The target was a DUF6876 family protein from Chryseobacterium.

Target sequence: MMVRKALKNSANDLYDFYQYPEELHSYRGLISITLGIHDLITEENCSWILDVILENQQTLSDHNIQIWELYRIGQDTFNLTGSTDNGEVIFTCENQKFKSFWDYLQIIKKGYLLCLPVERNIY

Starting nanobody (VHH), numbered sequentially like the target: EVQLVESGGGLVQAGESLRLSCAASGSLDDVALMGWYRQPPGKQREGVAAIGRGDRLRYAESVKGRFAISKANAKNTVYLQMNSLRPEDTAVYYCKVIARDGAYWGQGTQVTVSS

All structures were computed, and every statement about binding is a prediction from a modeled interface, not a measurement.

The first variant combined R58K, R100N and G102Q. In the binder's CDR2, R58 had rested against target Y15 and F17, hydrogen-bonded to Y18 and formed a salt bridge with E43. In CDR3, R100 had hydrogen-bonded to target N9 and F101 and leaned on the latter, while G102 grazed target K8 and N9. Compared with the parent, here the starting design, the variant showed a large loss of predicted affinity. It could not be placed reliably on the target, and no single change could be blamed.

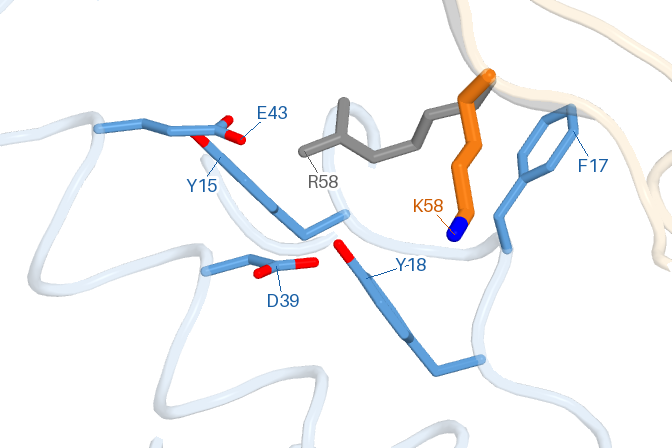
R58K, laid onto the parent's pose near target Y15, F17, Y18, D39 and E43, with the old side chain gray, the new one orange and target residues blue. In every panel, a dashed line is a polar contact in that particular model; only those that persist from model to model count as bonds in the text.

R56P replaced a CDR2 arginine that lay against target E43 and formed a salt bridge with it. The change was predicted to be strongly affinity-reducing. Proline made no lasting contact, and other interactions disappeared, including the salt bridge from binder R53 to target E44 and the hydrogen bond from binder R58 to target Y18. Beyond removing a charge, proline's rigid backbone may have distorted the loop.

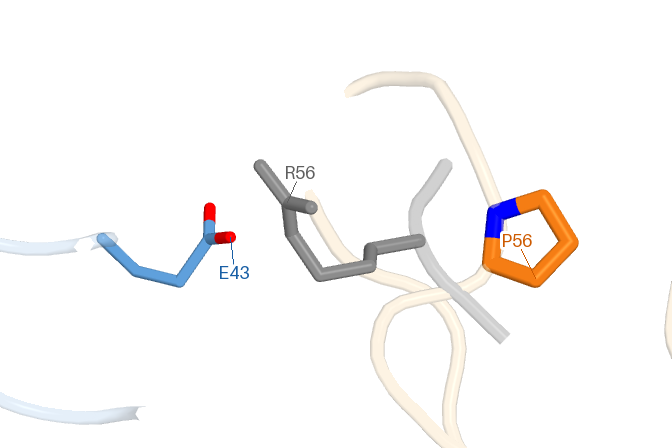
R56P beside target E43.

L33R, at a CDR1 leucine touching target L14, was paired with R56S at the arginine bridging to target E43. The pair was computed to be highly destabilizing for binding. R33 retained contact with target L14 and hydrogen-bonded to its backbone, but S56 only brushed target E43. Binder R58 left target Y15 and gained a salt bridge with D39. Either the lost charge at 56 or the new charge beside a hydrophobic residue could have been responsible.

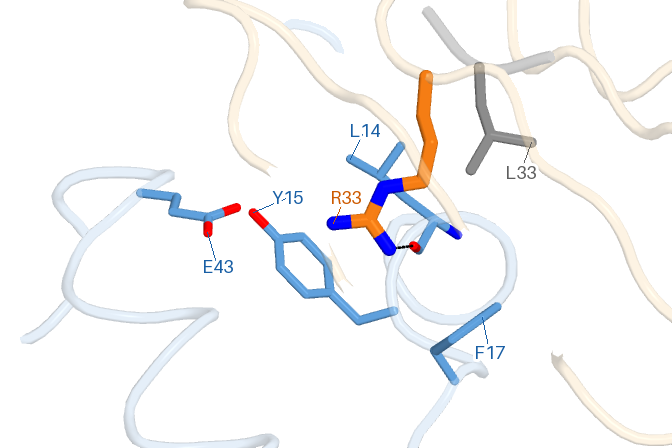
L33R with target L14, Y15, F17 and E43.

G52Y altered a CDR2 glycine with no persistent target contact, and the accompanying A99K altered a CDR3 alanine at the fringe of target N9 and F101. With these changes, the modeled binder held the target less firmly. K99 stayed peripheral, while Y52 settled against target L14 and hydrogen-bonded to its backbone. Binder R58 now leaned on target Y18 but lost its hydrogen bond there, its contact with Y15 and its salt bridge with E43, suggesting that the tyrosine had disturbed its neighbors.

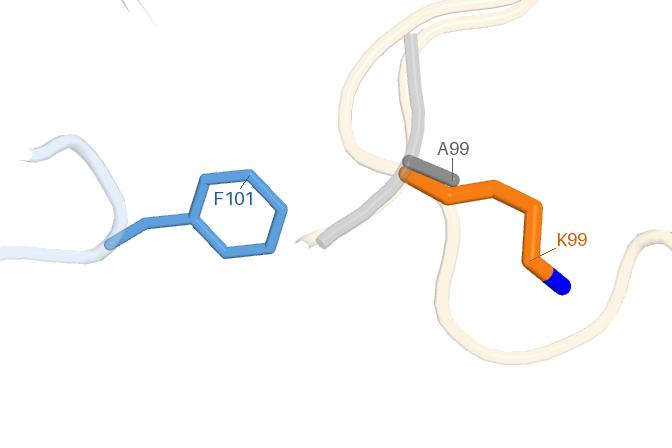
A99K near target F101.

R53V, R56P and I98G were introduced together. Binder R53 had paired with target E44 and touched F101, binder R56 had paired with target E43, and I98 in CDR3 had nestled against target D13, L14 and F101. The prediction was for greatly reduced binding. V53 made a backbone hydrogen bond to target E43, P56 made no stable contact, and G98 scarcely reached the target. The binder shifted, picking up contacts with target Y15, L35 and D39 but losing framework contacts with F17, Q19 and Y20. Removing charged and hydrophobic anchors at once probably unseated it.

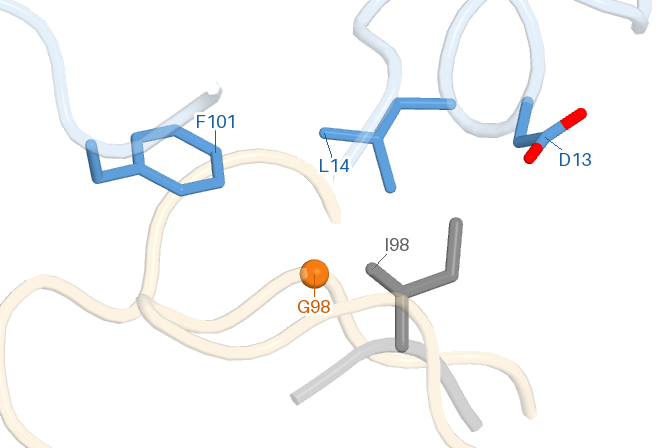
I98G with target D13, L14 and F101.

R53K kept the positive charge of the CDR2 residue that met target E44 and F101. This change lowered the predicted affinity. Lysine preserved the salt bridge with target E44 but not the contact with F101, and binder R58 lost its hydrogen bond to target Y18. Charge alone appeared insufficient, perhaps because arginine's broad, flat guanidinium group lies better against an aromatic ring.

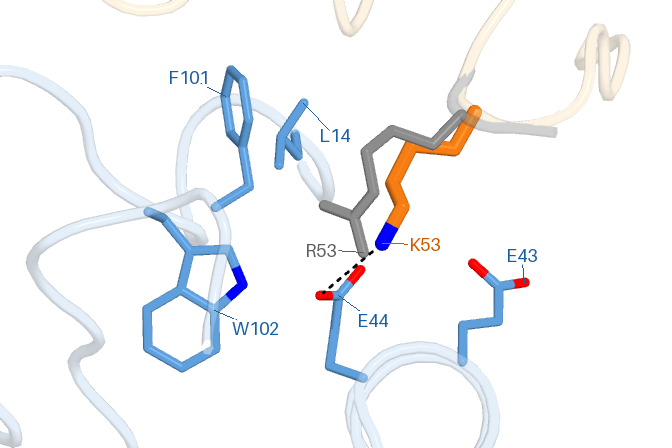
R53K among target L14, E43, E44, F101 and W102.

I98R put a long, charged side chain in place of the isoleucine contacting target D13, L14 and F101. Relative to the parent, the binder showed a steep drop in computed affinity. No dependable binding arrangement emerged. Despite the nearby aspartate, this largely hydrophobic site probably could not accommodate arginine's size and charge.

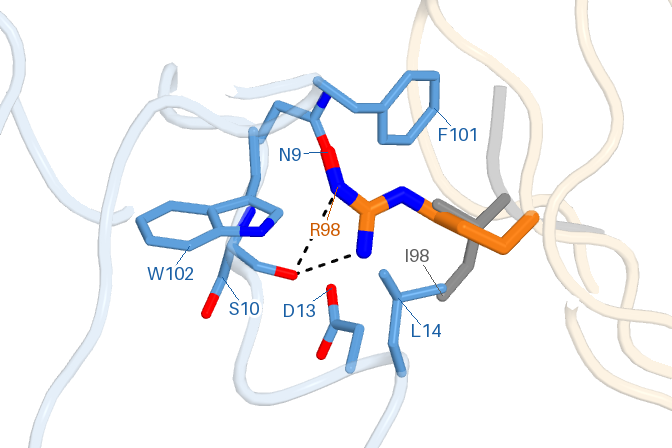
I98R with target N9, S10, D13, L14, F101 and W102.

A50I enlarged a CDR2 alanine that touched target F17. The change was predicted to be roughly affinity-neutral and was not retained. Isoleucine contacted the same ring, binder R53 reached target L14, and binder R58 exchanged its contact with target Y15 for ones with Y18 and D39. The position seemed to tolerate extra hydrophobic bulk without profiting from it.

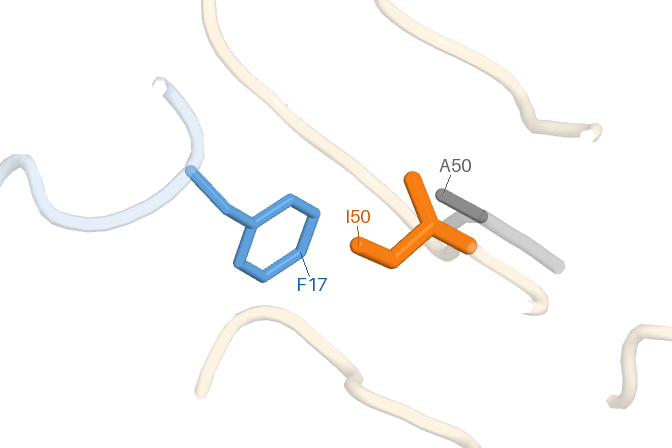
A50I beside target F17.

The next variant carried R56S, R58K and G102Y. Both arginines had formed salt bridges with target E43, R58 had also engaged target Y15, F17 and Y18, and G102 had skirted target K8 and N9. The combination was modeled as severely destabilizing for binding. Its position on the target was uncertain, so new contacts could not be assigned. Weakened pairing with E43 was a plausible cause, although an effect of the tyrosine could not be excluded.

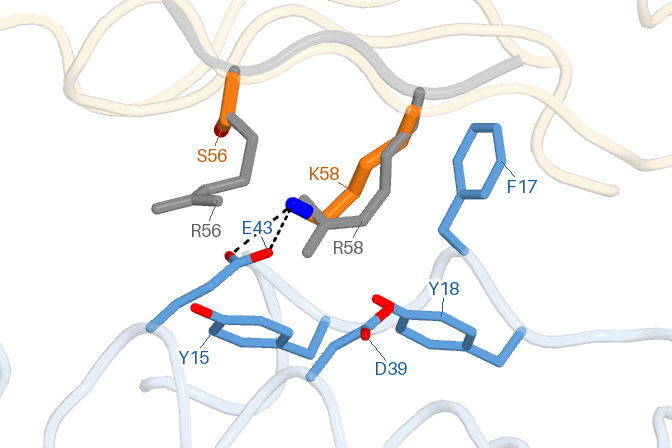
R58K and R56S with target Y15, F17, Y18, D39 and E43.

A32T changed a CDR1 alanine that sat against target F101. With threonine there, the binder was predicted to hold the target far less firmly. T32 only grazed target L14 and F101, and binder R100 lost its interactions with target N9 and F101. The branched, polar side chain was probably too large for this spot and displaced the adjacent CDR3.

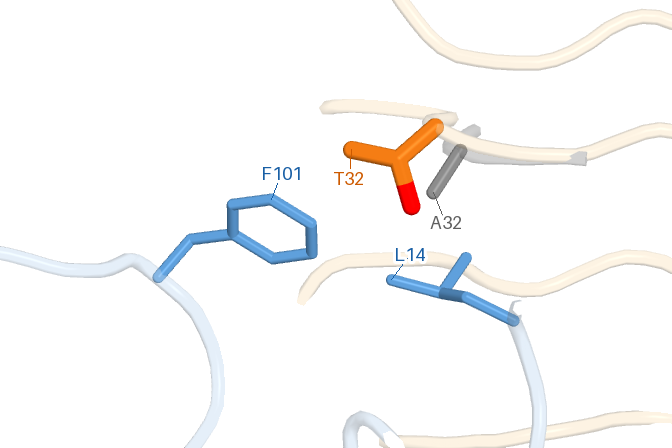
A32T near target L14 and F101.

R100E reversed the charge of the CDR3 residue that lay on target F101, hydrogen-bonded to the F101 backbone and used its own backbone to bond with target N9. The calculation indicated reduced binding. Glutamate kept the N9 bond and the side-by-side contact with F101, but lost the bond to the F101 backbone. A negative charge may also have been unwelcome near this acidic target surface.

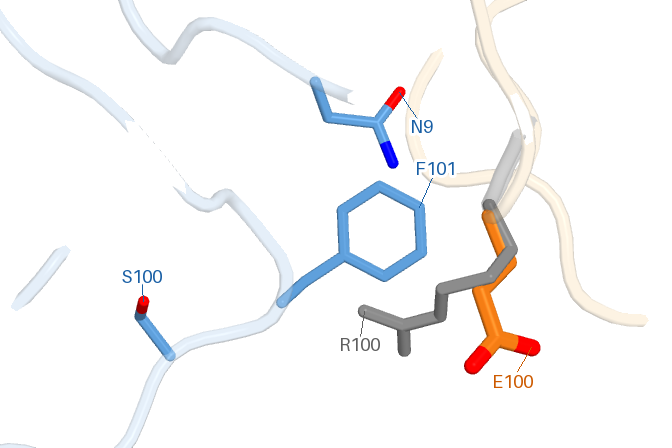
R100E with target N9, S100 and F101.

G52H placed a histidine at the CDR2 glycine that lacked a lasting target contact. The change raised the predicted affinity, and this variant became the parent. H52 itself only brushed target L14. Framework R45 gained a backbone hydrogen bond to target Q19, and binder R58 traded target Y15 for a salt bridge with D39. That trade had also occurred in unimproved variants, so the contacts did not fully explain the gain. Unlike the larger tyrosine, however, histidine left the salt bridge from R58 to target E43 intact.

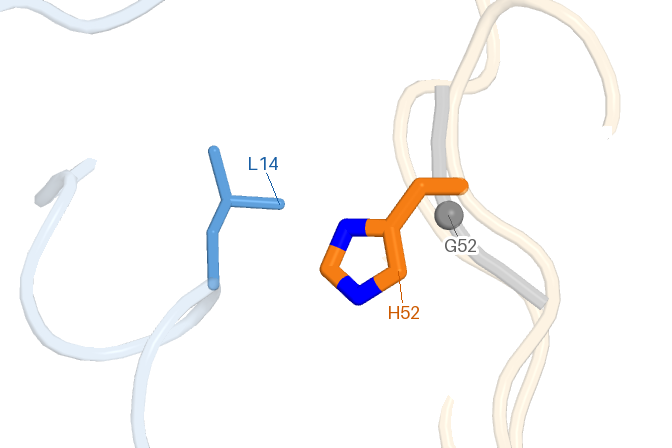
G52H beside target L14.

A32G, A99K and A103V were added to the new parent, in which A32 touched target F101, the A99 backbone hydrogen-bonded to target N9, and A103 in CDR3 lightly met N9. Against that parent, the binder showed a gain in modeled affinity, and all three changes were carried forward. G32 made only slight contact, K99 kept the backbone bond, and V103 rested on target D13. Binder H52 now lay against target L14 and Y15, while binder D30 and I98 lost contact with target F101. A smaller residue at 32 and a larger one at 103 may have let the loops seat better, though no change was isolated.

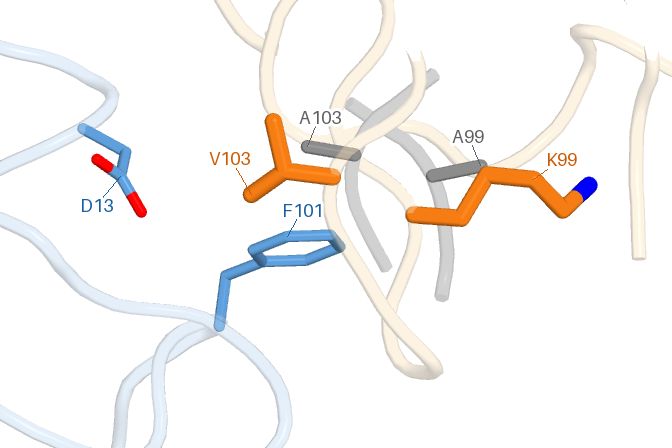
A99K and A103V with target D13 and F101.

M34A, at a CDR1 methionine without steady target contact, was combined with I98V at the isoleucine now touching target D13 and L14. The pair was predicted to be affinity-enhancing, and both changes entered the parent. A34 remained out of contact, V98 met target N9 and L14, and binder V103 also reached N9. Valine, shorter but still hydrophobic, may have allowed CDR3 to approach more closely, although M34A could have contributed indirectly.

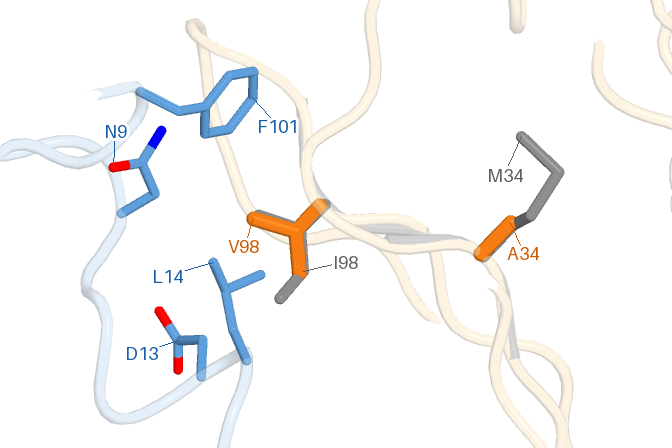
I98V and M34A with target N9, D13, L14 and F101.

R100I removed the charge from the residue that, in this parent, lay on target F101 and made a backbone hydrogen bond to N9. The change was computed to be about neutral for binding, and the parent was kept. Isoleucine preserved both interactions, suggesting that a positive charge was dispensable here.

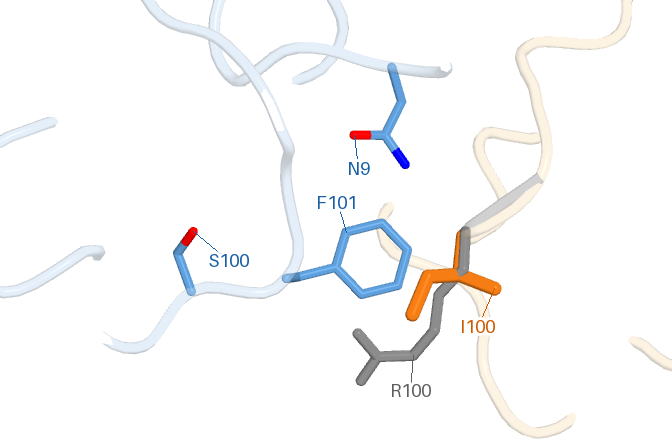
R100I with target N9, S100 and F101.

R100E was revisited at the same contact with target N9 and F101, together with D101W at a CDR3 aspartate that skimmed target K8. With both changes, the binder's predicted hold on the target weakened. E100 retained the arginine's contacts, and W101 remained marginal to target K8. The contacts thus offered no explanation, but the result agreed with the earlier cost of glutamate at 100.

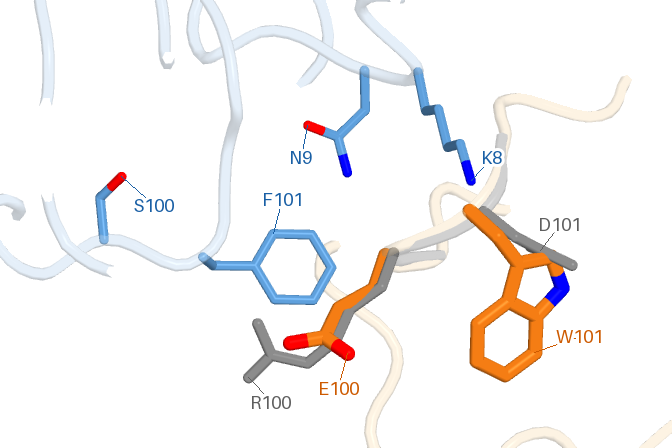
R100E and D101W with target K8, N9, S100 and F101.

Another variant joined R100E with V31I and V103E. Binder R100 had engaged target N9 and F101, V31 in CDR1 had grazed target F101, and V103 had rested on target N9 and D13. Reduced binding was predicted. I31 and E100 kept the previous contacts, but E103, while still touching target D13, brought its negative charge close to both D13 and D16. Binder V98 and K99 lost their interactions with target N9. Repulsion probably pushed CDR3 away, adding to any cost of R100E.

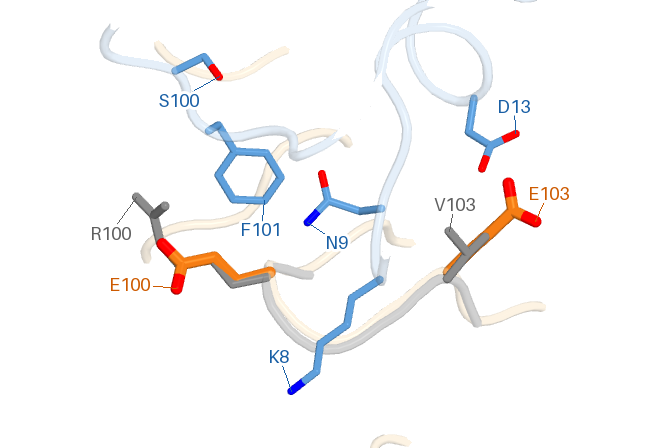
R100E and V103E with target K8, N9, D13, S100 and F101.

The best design overall carried A32G, M34A, G52H, I98V, A99K and A103V. It was predicted to bind far better than the starting nanobody, and its interface was modeled with confidence.

Final sequence: EVQLVESGGGLVQAGESLRLSCAASGSLDDVGLAGWYRQPPGKQREGVAAIHRGDRLRYAESVKGRFAISKANAKNTVYLQMNSLRPEDTAVYYCKVVKRDGVYWGQGTQVTVSS

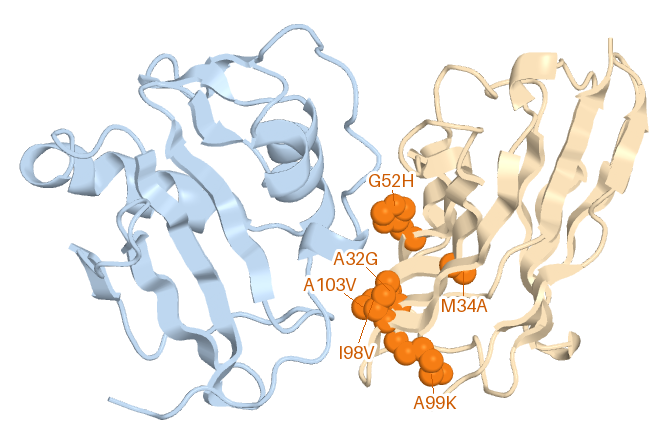
The whole final complex, with the target pale blue, the binder pale orange and side chains that differ from the start shown as orange spheres.

Overall, the predictions favored a binder that met this target's acidic residues with positive charge and its exposed hydrophobic residues with compact side chains. In the final model, binder R56 and R58 formed salt bridges with target D39, E43 and E44, and binder R53 lay against target F101, where arginine had outperformed lysine. Binder K96 and Y37, never varied, engaged target D16. Target L14 was covered by binder L33, H52 and V98, and target F17 by binder Y37, A50 and R58. In CDR3, the backbone at 99 and 100 hydrogen-bonded to target N9, while V103 rested on target N9 and D13.

The favored choices were glycine or alanine at binder position 32, histidine at 52, and valine or isoleucine at 98. Position 50 accepted alanine or isoleucine, and position 100 accepted arginine or isoleucine. The predictions argued against threonine at 32, proline at 56, arginine at 98 and glutamate at 100 and, on evidence from combined changes only, against replacing R58 or placing an acid at 103 near target D13 and D16.